Substitutions in a minibinder against a hydrogenase maturation protease

The target was a hydrogenase maturation protease from Anaerolineae.

Target sequence: MILLIGYGNNLRRDDGAGLILAERLEHAWRSQGVAVKHLPCHQLTPELTAEIAEPDVTAVVFVDARAIEASEVDPQVQVQPLRPELLSPSSGHHLKPATLLLYADRLYGRRPSAWLVTVPAADFDYGEDLSQITQQALASAQTLPAELFHKLFFGHFRWNFAHDGPAFSADSASRLPLPHHGDR

Starting minibinder: MSESEEEKRARKEAYRRRLKVFERELAEHERELEEFLASEGGGDPEKRAELEVYVHPSKVAIRLQKAAIAA

The predicted pose of the binder on its target:
């Protein structure tokens, strides 16, 4: 099962973009019979640790807004793998996805595959409508449900091919996209 | 600032090329499964189930990509 956590404030324009994209991912995946638990949040909380640690959770996807740099040209939705990490408390109020993963590991011994999806965000004023930059980034992400699903299952193998070009790896049988469930 | 018709066409063609990559991957997984089933070890249900695990996600990725192209 995929645990899908979109978060942000939908009353602050582009800060709601993670919630919107998460709804699109949920709809697309469920339409193809993919098992999804979608948890929309205003912000991340420690209670999510138990959800991440559930035995049937094989992958966790966090979906958030990303404040763009002024120099960015045509900013796009980004997808990156996450590891359990204790991040420095820069403000003490903002729980990070990687810290929740560390809690799930330390408290429950669970390490599901985890990914962060970020939507470019330019405008955080009061309002429910999205900026043009955010709308364009979402429109350009039409195949994200397919690409992200492929990463969730084949991520380490696909990543290597994308960076090494079309070199046909003769050792495709050595990939293990699933946690190896040792026959013990 | 809207995307031109040429840009839309190029994007859809890129999506179709990506779909062909997914389809080639499925064919490779299906060949691996077929070769295993024809081999002396082909009766091992645990090894068969392991190989089948790659076929189903490839099919899902293909359906998701086709849906995105059709939209």
């Amino acid at each position: 099962m995929i645990l899908l956590i979109g978060y942000g404030n939908n009353l602050r324009r582009d800060d709601g973009a993670g919630l919107i994209l998460a709804e699109r991912l949920e709809h697309a995946w469920r339409s193809q019979g993919v098992a999804v638990k979608h948890l929309p949040c205003h912000q991340l909380t420690p209670e999510l640790t138990a959800e991440i640690a559930e035995p049937d959770v094989t992958a966790v996807v966090f979906v958030d807004a990303r404040a763009i740099e002024a120099s960015e040209v045509d900013p796009q939705v980004q997808v990156q793998p996450l590891r359990p990490e204790l991040l420095s408390p820069s403000s003490g109020h903002h729980l990070k996805p990687a810290t929740l993963l560390l809690y799930a590991d330390r408290l429950y011994g669970r390490r599901p595959s985890a990914w962060l999806v970020t939507v470019p965000a330019a405008d955080f004023d009061y309002g429910e409508d999205l900026s043009q930059i955010t709308q364009q980034a979402l429109a350009s992400a039409q195949t994200l449900p397919a690409e992200l699903f492929h990463k969730l299952f084949f991520g380490h193998f696909r990543w290597n091919f994308a960076h090494d070009g079309p070199a046909f790896s003769a050792d495709s049988a050595s990939r293990l996209p699933l946690p190896h469930h040792g026959d013990r | 600032m809207s995307e031109s018709e040429e840009e839309k066409r190029a994007r859809k063609e890129a999506y179709r090329r990506r779909l062909k990559v997914f389809e080639r991957e499925l064919a490779e997984h299906e060949r691996e499964l077929e070769e295993f089933l024809a081999s002396e070890g082909g009766g091992d249900p645990e090894k068969r189930a392991e190989l089948e695990v790659y076929v189903h996600p490839s099919k899902v990725a293909i359906r998701l990509q086709k849906a995105a192209i059709a939209a």

The structures here were computed rather than measured, and every verdict on binding is a prediction drawn from a modeled interface.

Round 1 made the substitution A68G in the binder's second helix, where the alanine packed against the target's T143. The variant was expected to be a weaker binder. Glycine held no steady contact and the pose shifted, although the binder's F22 reached the target's A146. Losing the methyl group probably cost both packing and helix stability.

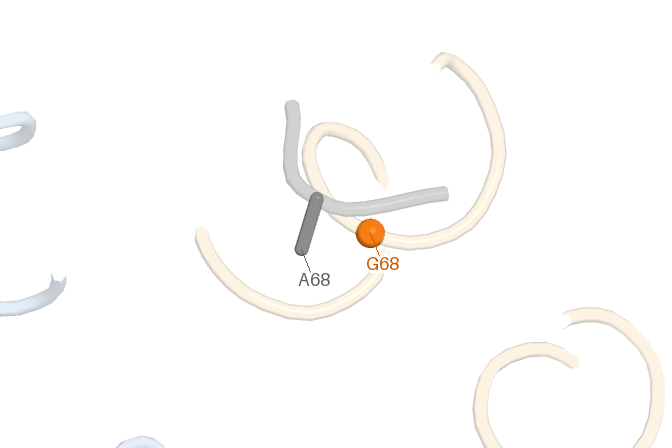
A68G, with the old binder laid onto the new pose and no target residue near enough to draw; close-ups show old side chains in gray, new ones in orange and target residues in blue. The close-ups each come from a single predicted structure, whose polar contacts are dashed; the text goes by what most predictions agree on, which may be fewer bonds.

Round 2 combined Y15I+E25L+R63E. On the target, the tyrosine lay against Q142 and T143, the glutamate hydrogen-bonded to H150, and the arginine both bonded to and packed on Q32. The calculation strongly disfavored the set and found no reliable binding mode. Three separate contacts had been altered at once, so none could be singled out.

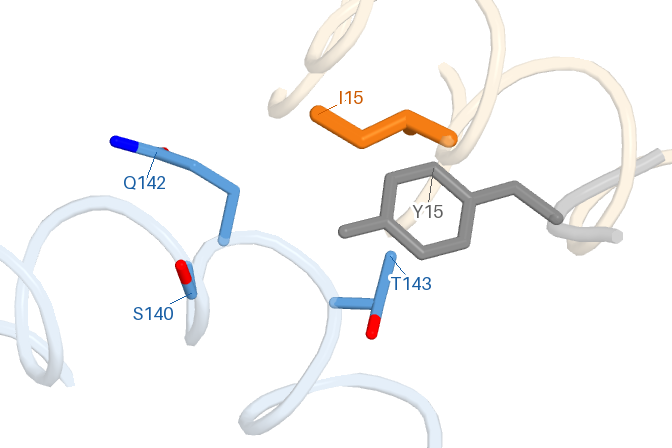
Y15I with the target's S140, Q142 and T143.

In round 3, V60I enlarged a side chain resting on the target's F149. Predicted binding was essentially unchanged, and the parent sequence stayed. Isoleucine kept F149 and also reached the target's V34, suggesting room for an extra carbon but little reward for it.

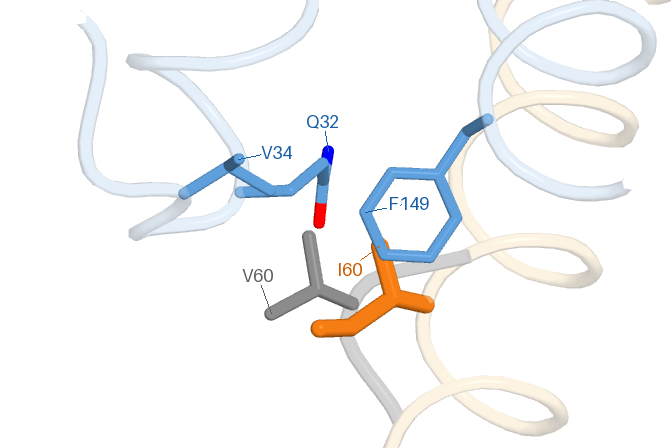
V60I with the target's Q32, V34 and F149.

Round 4 tried V21A+Y54S+A61S. The binder's V21 had no regular partner, Y54 packed on the target's F154, and A61 grazed its A146, F149 and H150. This was expected to be a much weaker binder, and it could not be placed with confidence. Small polar serines may have suited the aromatic surface poorly, though the substitutions were not separated.

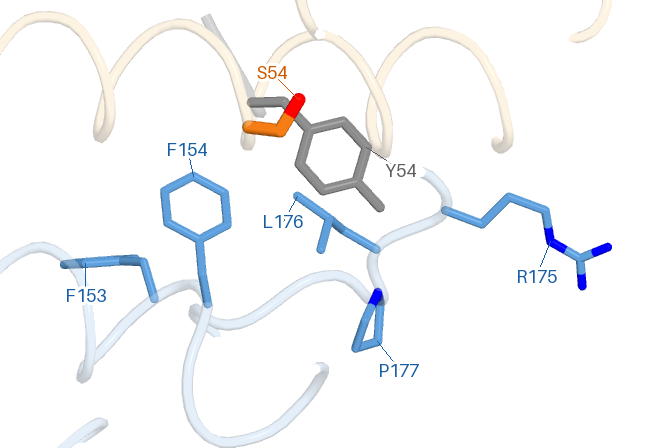
Y54S with the target's F153, F154, R175, L176 and P177.

Round 5 introduced V53R at a second-helix position without steady target contact. The calculation favored it, and it became the parent sequence. The pose shifted, but arginine found no lasting partner either, so the contacts did not explain the gain.

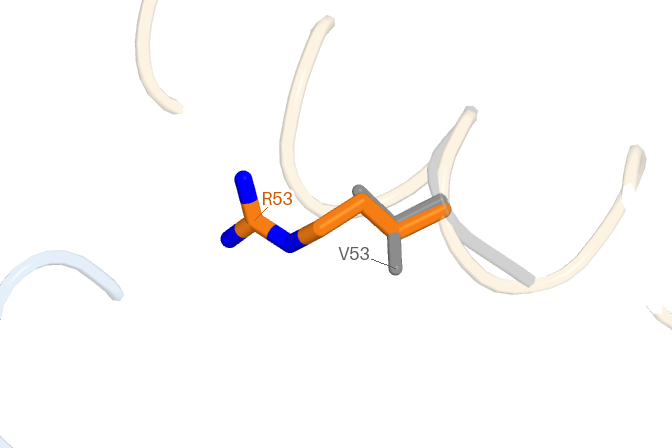
V53R, with the old binder laid onto the new pose and no target residue near enough to draw.

Round 6 tested L64M, replacing a leucine nestled among the target's A28, W29, Q32, P145, A146 and F149. The result was expected to be a weaker binder. Methionine touched the same residues, and the shifted pose even added contacts through the binder's Y15, F22 and V60. This largely hydrophobic pocket seemed to prefer leucine's particular shape to a longer, more flexible chain.

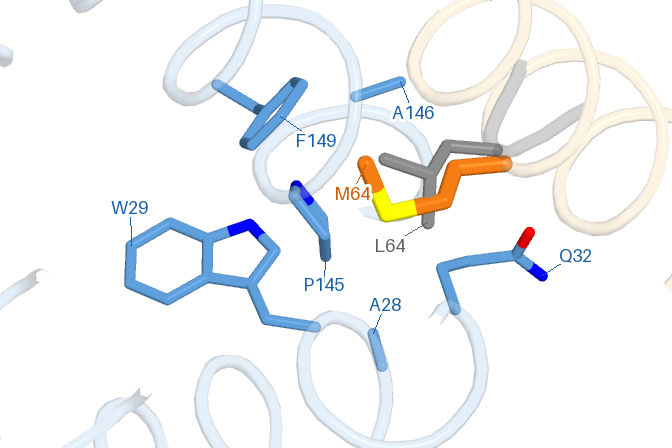
L64M, with the old binder laid onto the new pose, among the target's A28, W29, Q32, P145, A146 and F149.

In round 7, R18N replaced a first-helix arginine that packed and formed a salt bridge with the target's E147, while lying near the like charge of its R184. The substitution was heavily disfavored by the calculation. Asparagine still hydrogen-bonded to E147, and the binder's Y54 met the target's L178 as the pose moved. A short, neutral amide apparently could not replace arginine's reach and charge.

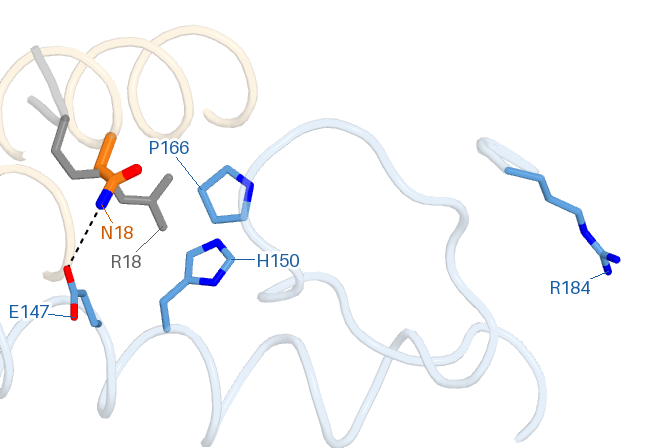
R18N with the target's E147, H150, P166 and R184.

Round 8 paired A61V+R63N, where the alanine only brushed the target's A146 and F149 and the arginine hydrogen-bonded to and packed on its Q32. The variant was expected to be a stronger binder and took over as the parent sequence. Valine packed on the target's F149 and H150, while asparagine preserved both interactions with Q32. In the adjusted pose, the binder's V60 gained the target's Q32, and A68 gained Q142. Fuller packing at position 61 was a plausible cause, but neither substitution was tested alone.

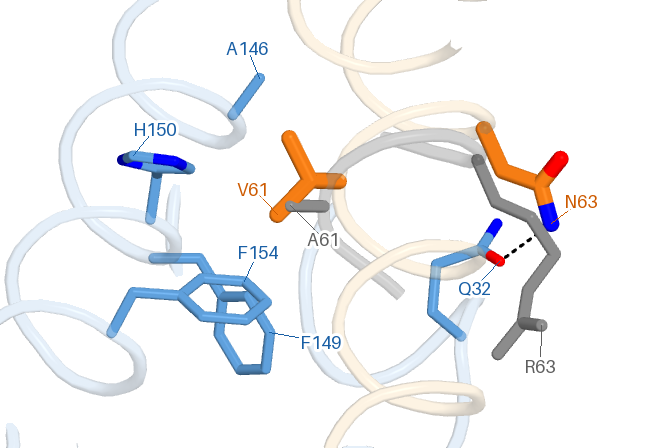
A61V+R63N with the target's Q32, A146, F149, H150 and F154.

Round 9 applied R18N+V60T to the arginine paired with the target's E147 and the valine lying on its Q32 and F149. The calculation disfavored the pair. The pose moved, asparagine merely skimmed the target's P166, and threonine kept only F149. Given round 7, the missing salt bridge probably contributed, while threonine's part remained unclear.

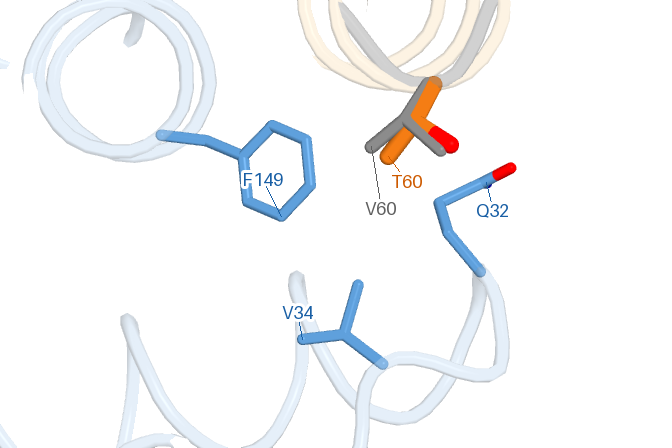
V60T, with the old binder laid onto the new pose, beside the target's Q32, V34 and F149.

Round 10 made E7Q+Y54L. The glutamate had no steady contact, and the tyrosine by now packed on the target's F157 and F161. The calculation had no real preference, so neither substitution was kept. Glutamine also lacked a partner, and leucine retained F157, hinting that an aromatic ring was not essential there.

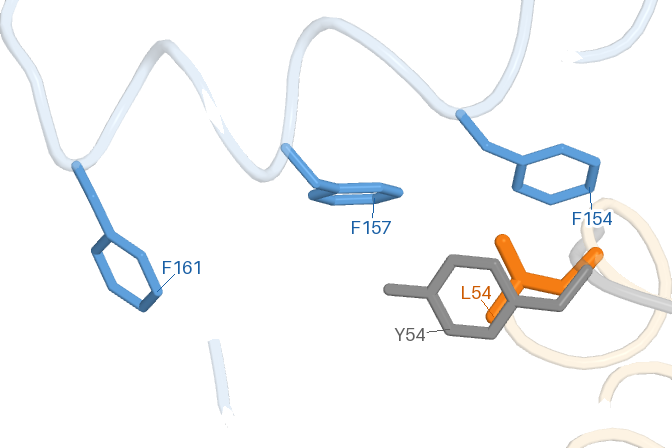
Y54L with the target's F154, F157 and F161.

Round 11 brought E50Y to a second-helix position that just reached the target's F161. A far weaker binder was predicted, with no dependable pose. The glutamate's marginal contact did not account for so large an effect.

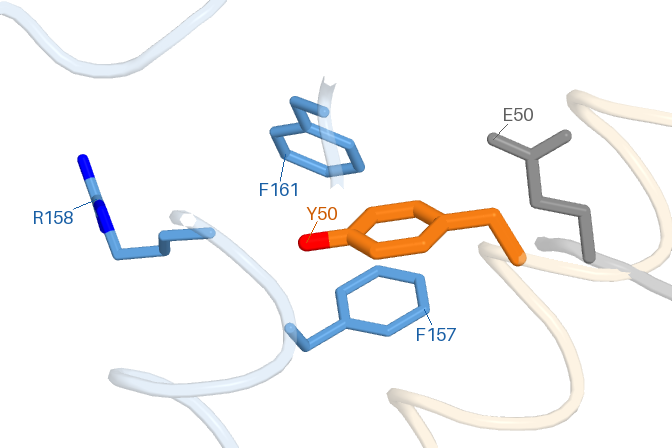
E50Y, with the variant laid onto the earlier design's pose, near the target's F157, R158 and F161.

In round 12, Y15D+E25D shortened two first-helix residues. The tyrosine packed on the target's Q142 and T143 and hydrogen-bonded to the backbone of S140, while the glutamate bonded to its H150. The variant was disfavored by the calculation. In a shifted pose, D15 kept only T143 and D25 had no steady partner. Both aspartates were probably too short, though their effects could not be separated.

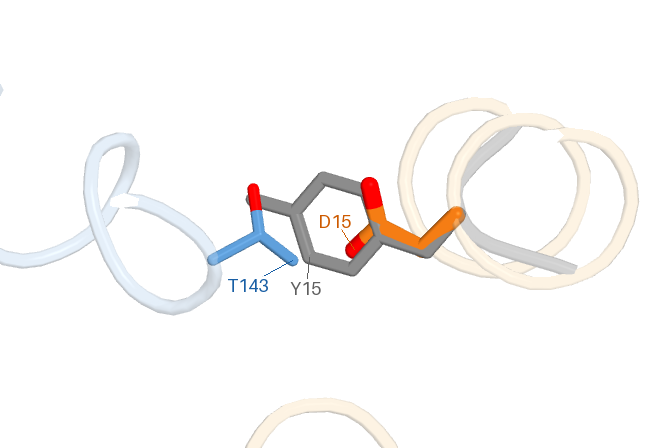
Y15D, with the old binder laid onto the new pose, beside the target's T143.

Round 13 made R17K at a first-helix position with no regular target partner. The variant was expected to bind about as well as the parent sequence, which was retained. The pose moved, but lysine likewise made no lasting contact and preserved the charge.

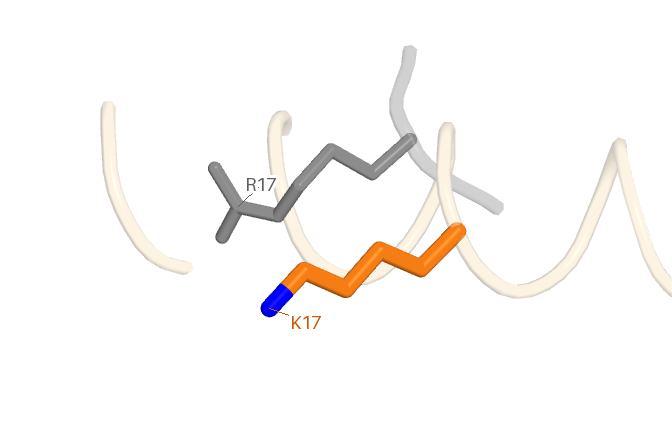
R17K, with no target residue near enough to draw.

Round 14 combined R11Q+L64I+A68I. The arginine hydrogen-bonded to the target's Q142, the leucine filled the pocket beside its W29, and the alanine sat on its Q142 and T143. The calculation strongly disfavored them. Q11 lost the hydrogen bond, I64 lost the target's W29 and F149, and I68 kept alanine's partners. The pose shifted, and the binder's P57 also left F149. A poorer pocket fit would agree with round 6, but the other substitutions may have shared the cost.

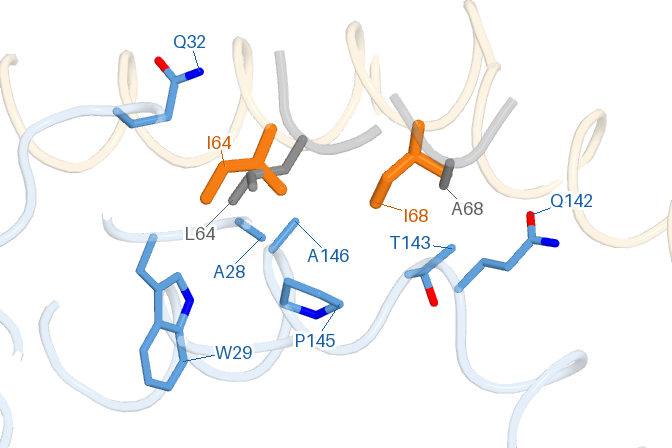
L64I+A68I with the target's A28, W29, Q32, Q142, T143, P145 and A146.

Round 15 tested Y15L+R53L+V60Q. On the target, the tyrosine engaged S140, Q142 and T143, the arginine grazed F153, and the valine packed on Q32 and F149. This was expected to be a much weaker binder, and no trustworthy pose emerged. Losing the tyrosine or placing an amide against F149 could each have mattered, as could removing the arginine gained in round 5.

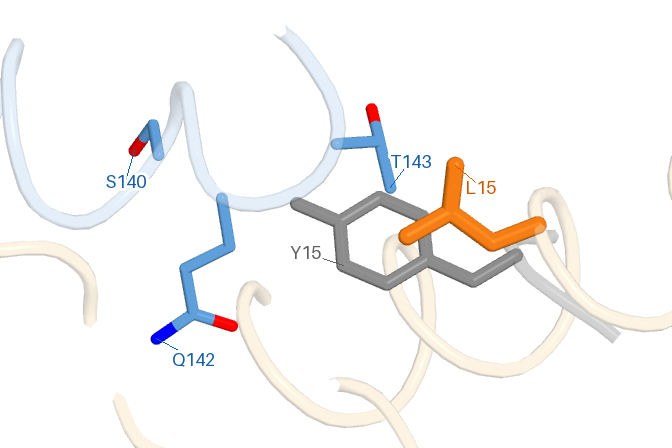
Y15L, with the variant laid onto the earlier design's pose, near the target's S140, Q142 and T143.

Round 16 joined Y54L+P57G+I62V. The tyrosine lay on the target's F157 and F161, the proline on its F149, F153 and F154, and the isoleucine had no steady partner. The calculation favored the combination, making it the parent sequence. Leucine packed on F154, glycine only skimmed the proline's former partners, and valine made no lasting contact. Y54L had changed little in round 10, so removing a proline from within the helix may have helped, but no variant isolated that effect.

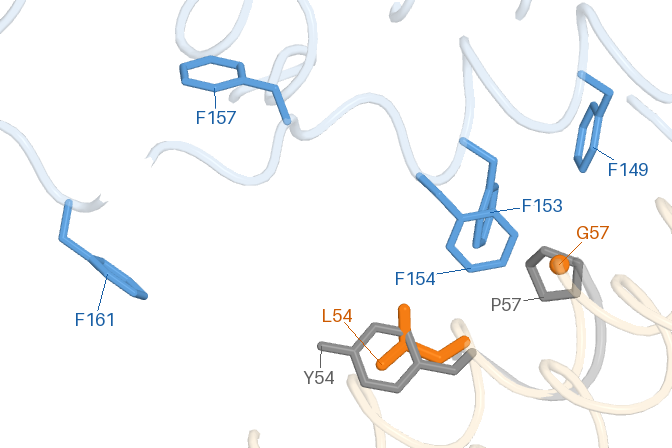
Y54L+P57G with the target's F149, F153, F154, F157 and F161.

Round 17 tried L54R+G57M, replacing the leucine on the target's F154 and the glycine lightly touching its F149, F153 and F154. The variant was neither favored nor disfavored, and the parent sequence stood. Arginine only brushed F154, whereas methionine packed on F149 and F154, so a loss and a gain may have canceled.

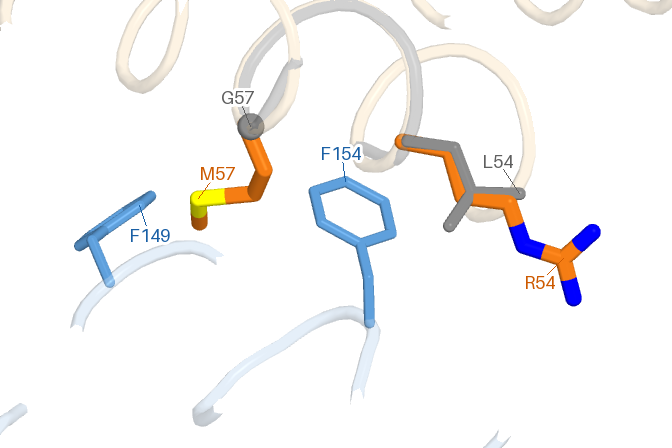
L54R+G57M, with the old binder laid onto the new pose, beside the target's F149 and F154.

The best design overall came from round 16 and carried V53R+Y54L+P57G+A61V+I62V+R63N. Its interface was modeled with confidence, and it was expected to be a far stronger binder than the starting design.

Final minibinder: MSESEEEKRARKEAYRRRLKVFERELAEHERELEEFLASEGGGDPEKRAELERLVHGSKVVVNLQKAAIAA

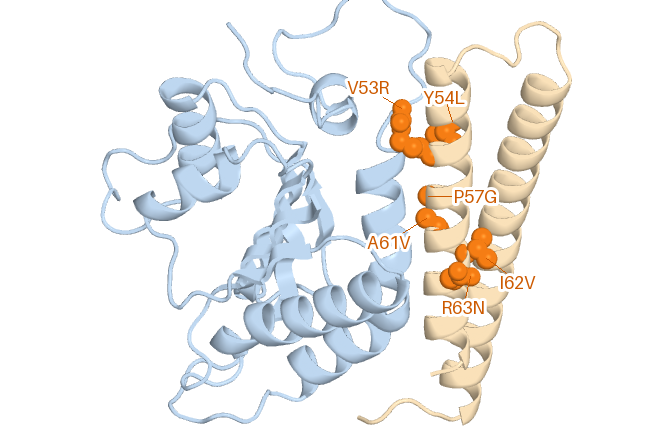
The whole final complex, with the target pale blue, the binder pale orange and side chains that differ from the start as orange spheres.

The predictions favored a binder whose second helix laid well-fitted nonpolar side chains on the target. Leucine at 64 suited the pocket around the target's W29 and F149, with valine or isoleucine at 60 and valine at 61 covering F149, and alanine at 68 against T143. The binder's N63 supplied a hydrogen bond to the target's Q32, and Q65 packed on its T143 and A146. Positions 54 and 57, facing the target's phenylalanines, accepted more variety, and arginine at 53 was favored for no evident reason.

On the first helix, the predictions favored a long, positive side chain at 18 for the target's E147. They also supported keeping Y15 against the target's Q142 and T143, and E25 within reach of its H150, although these were only changed in combinations. The binder's F22 and H29 packed on the target's H150 and F154, respectively, but were never varied. The clearest things to avoid, by these calculations, were asparagine at 18, tyrosine at 50, methionine at 64 and glycine at 68.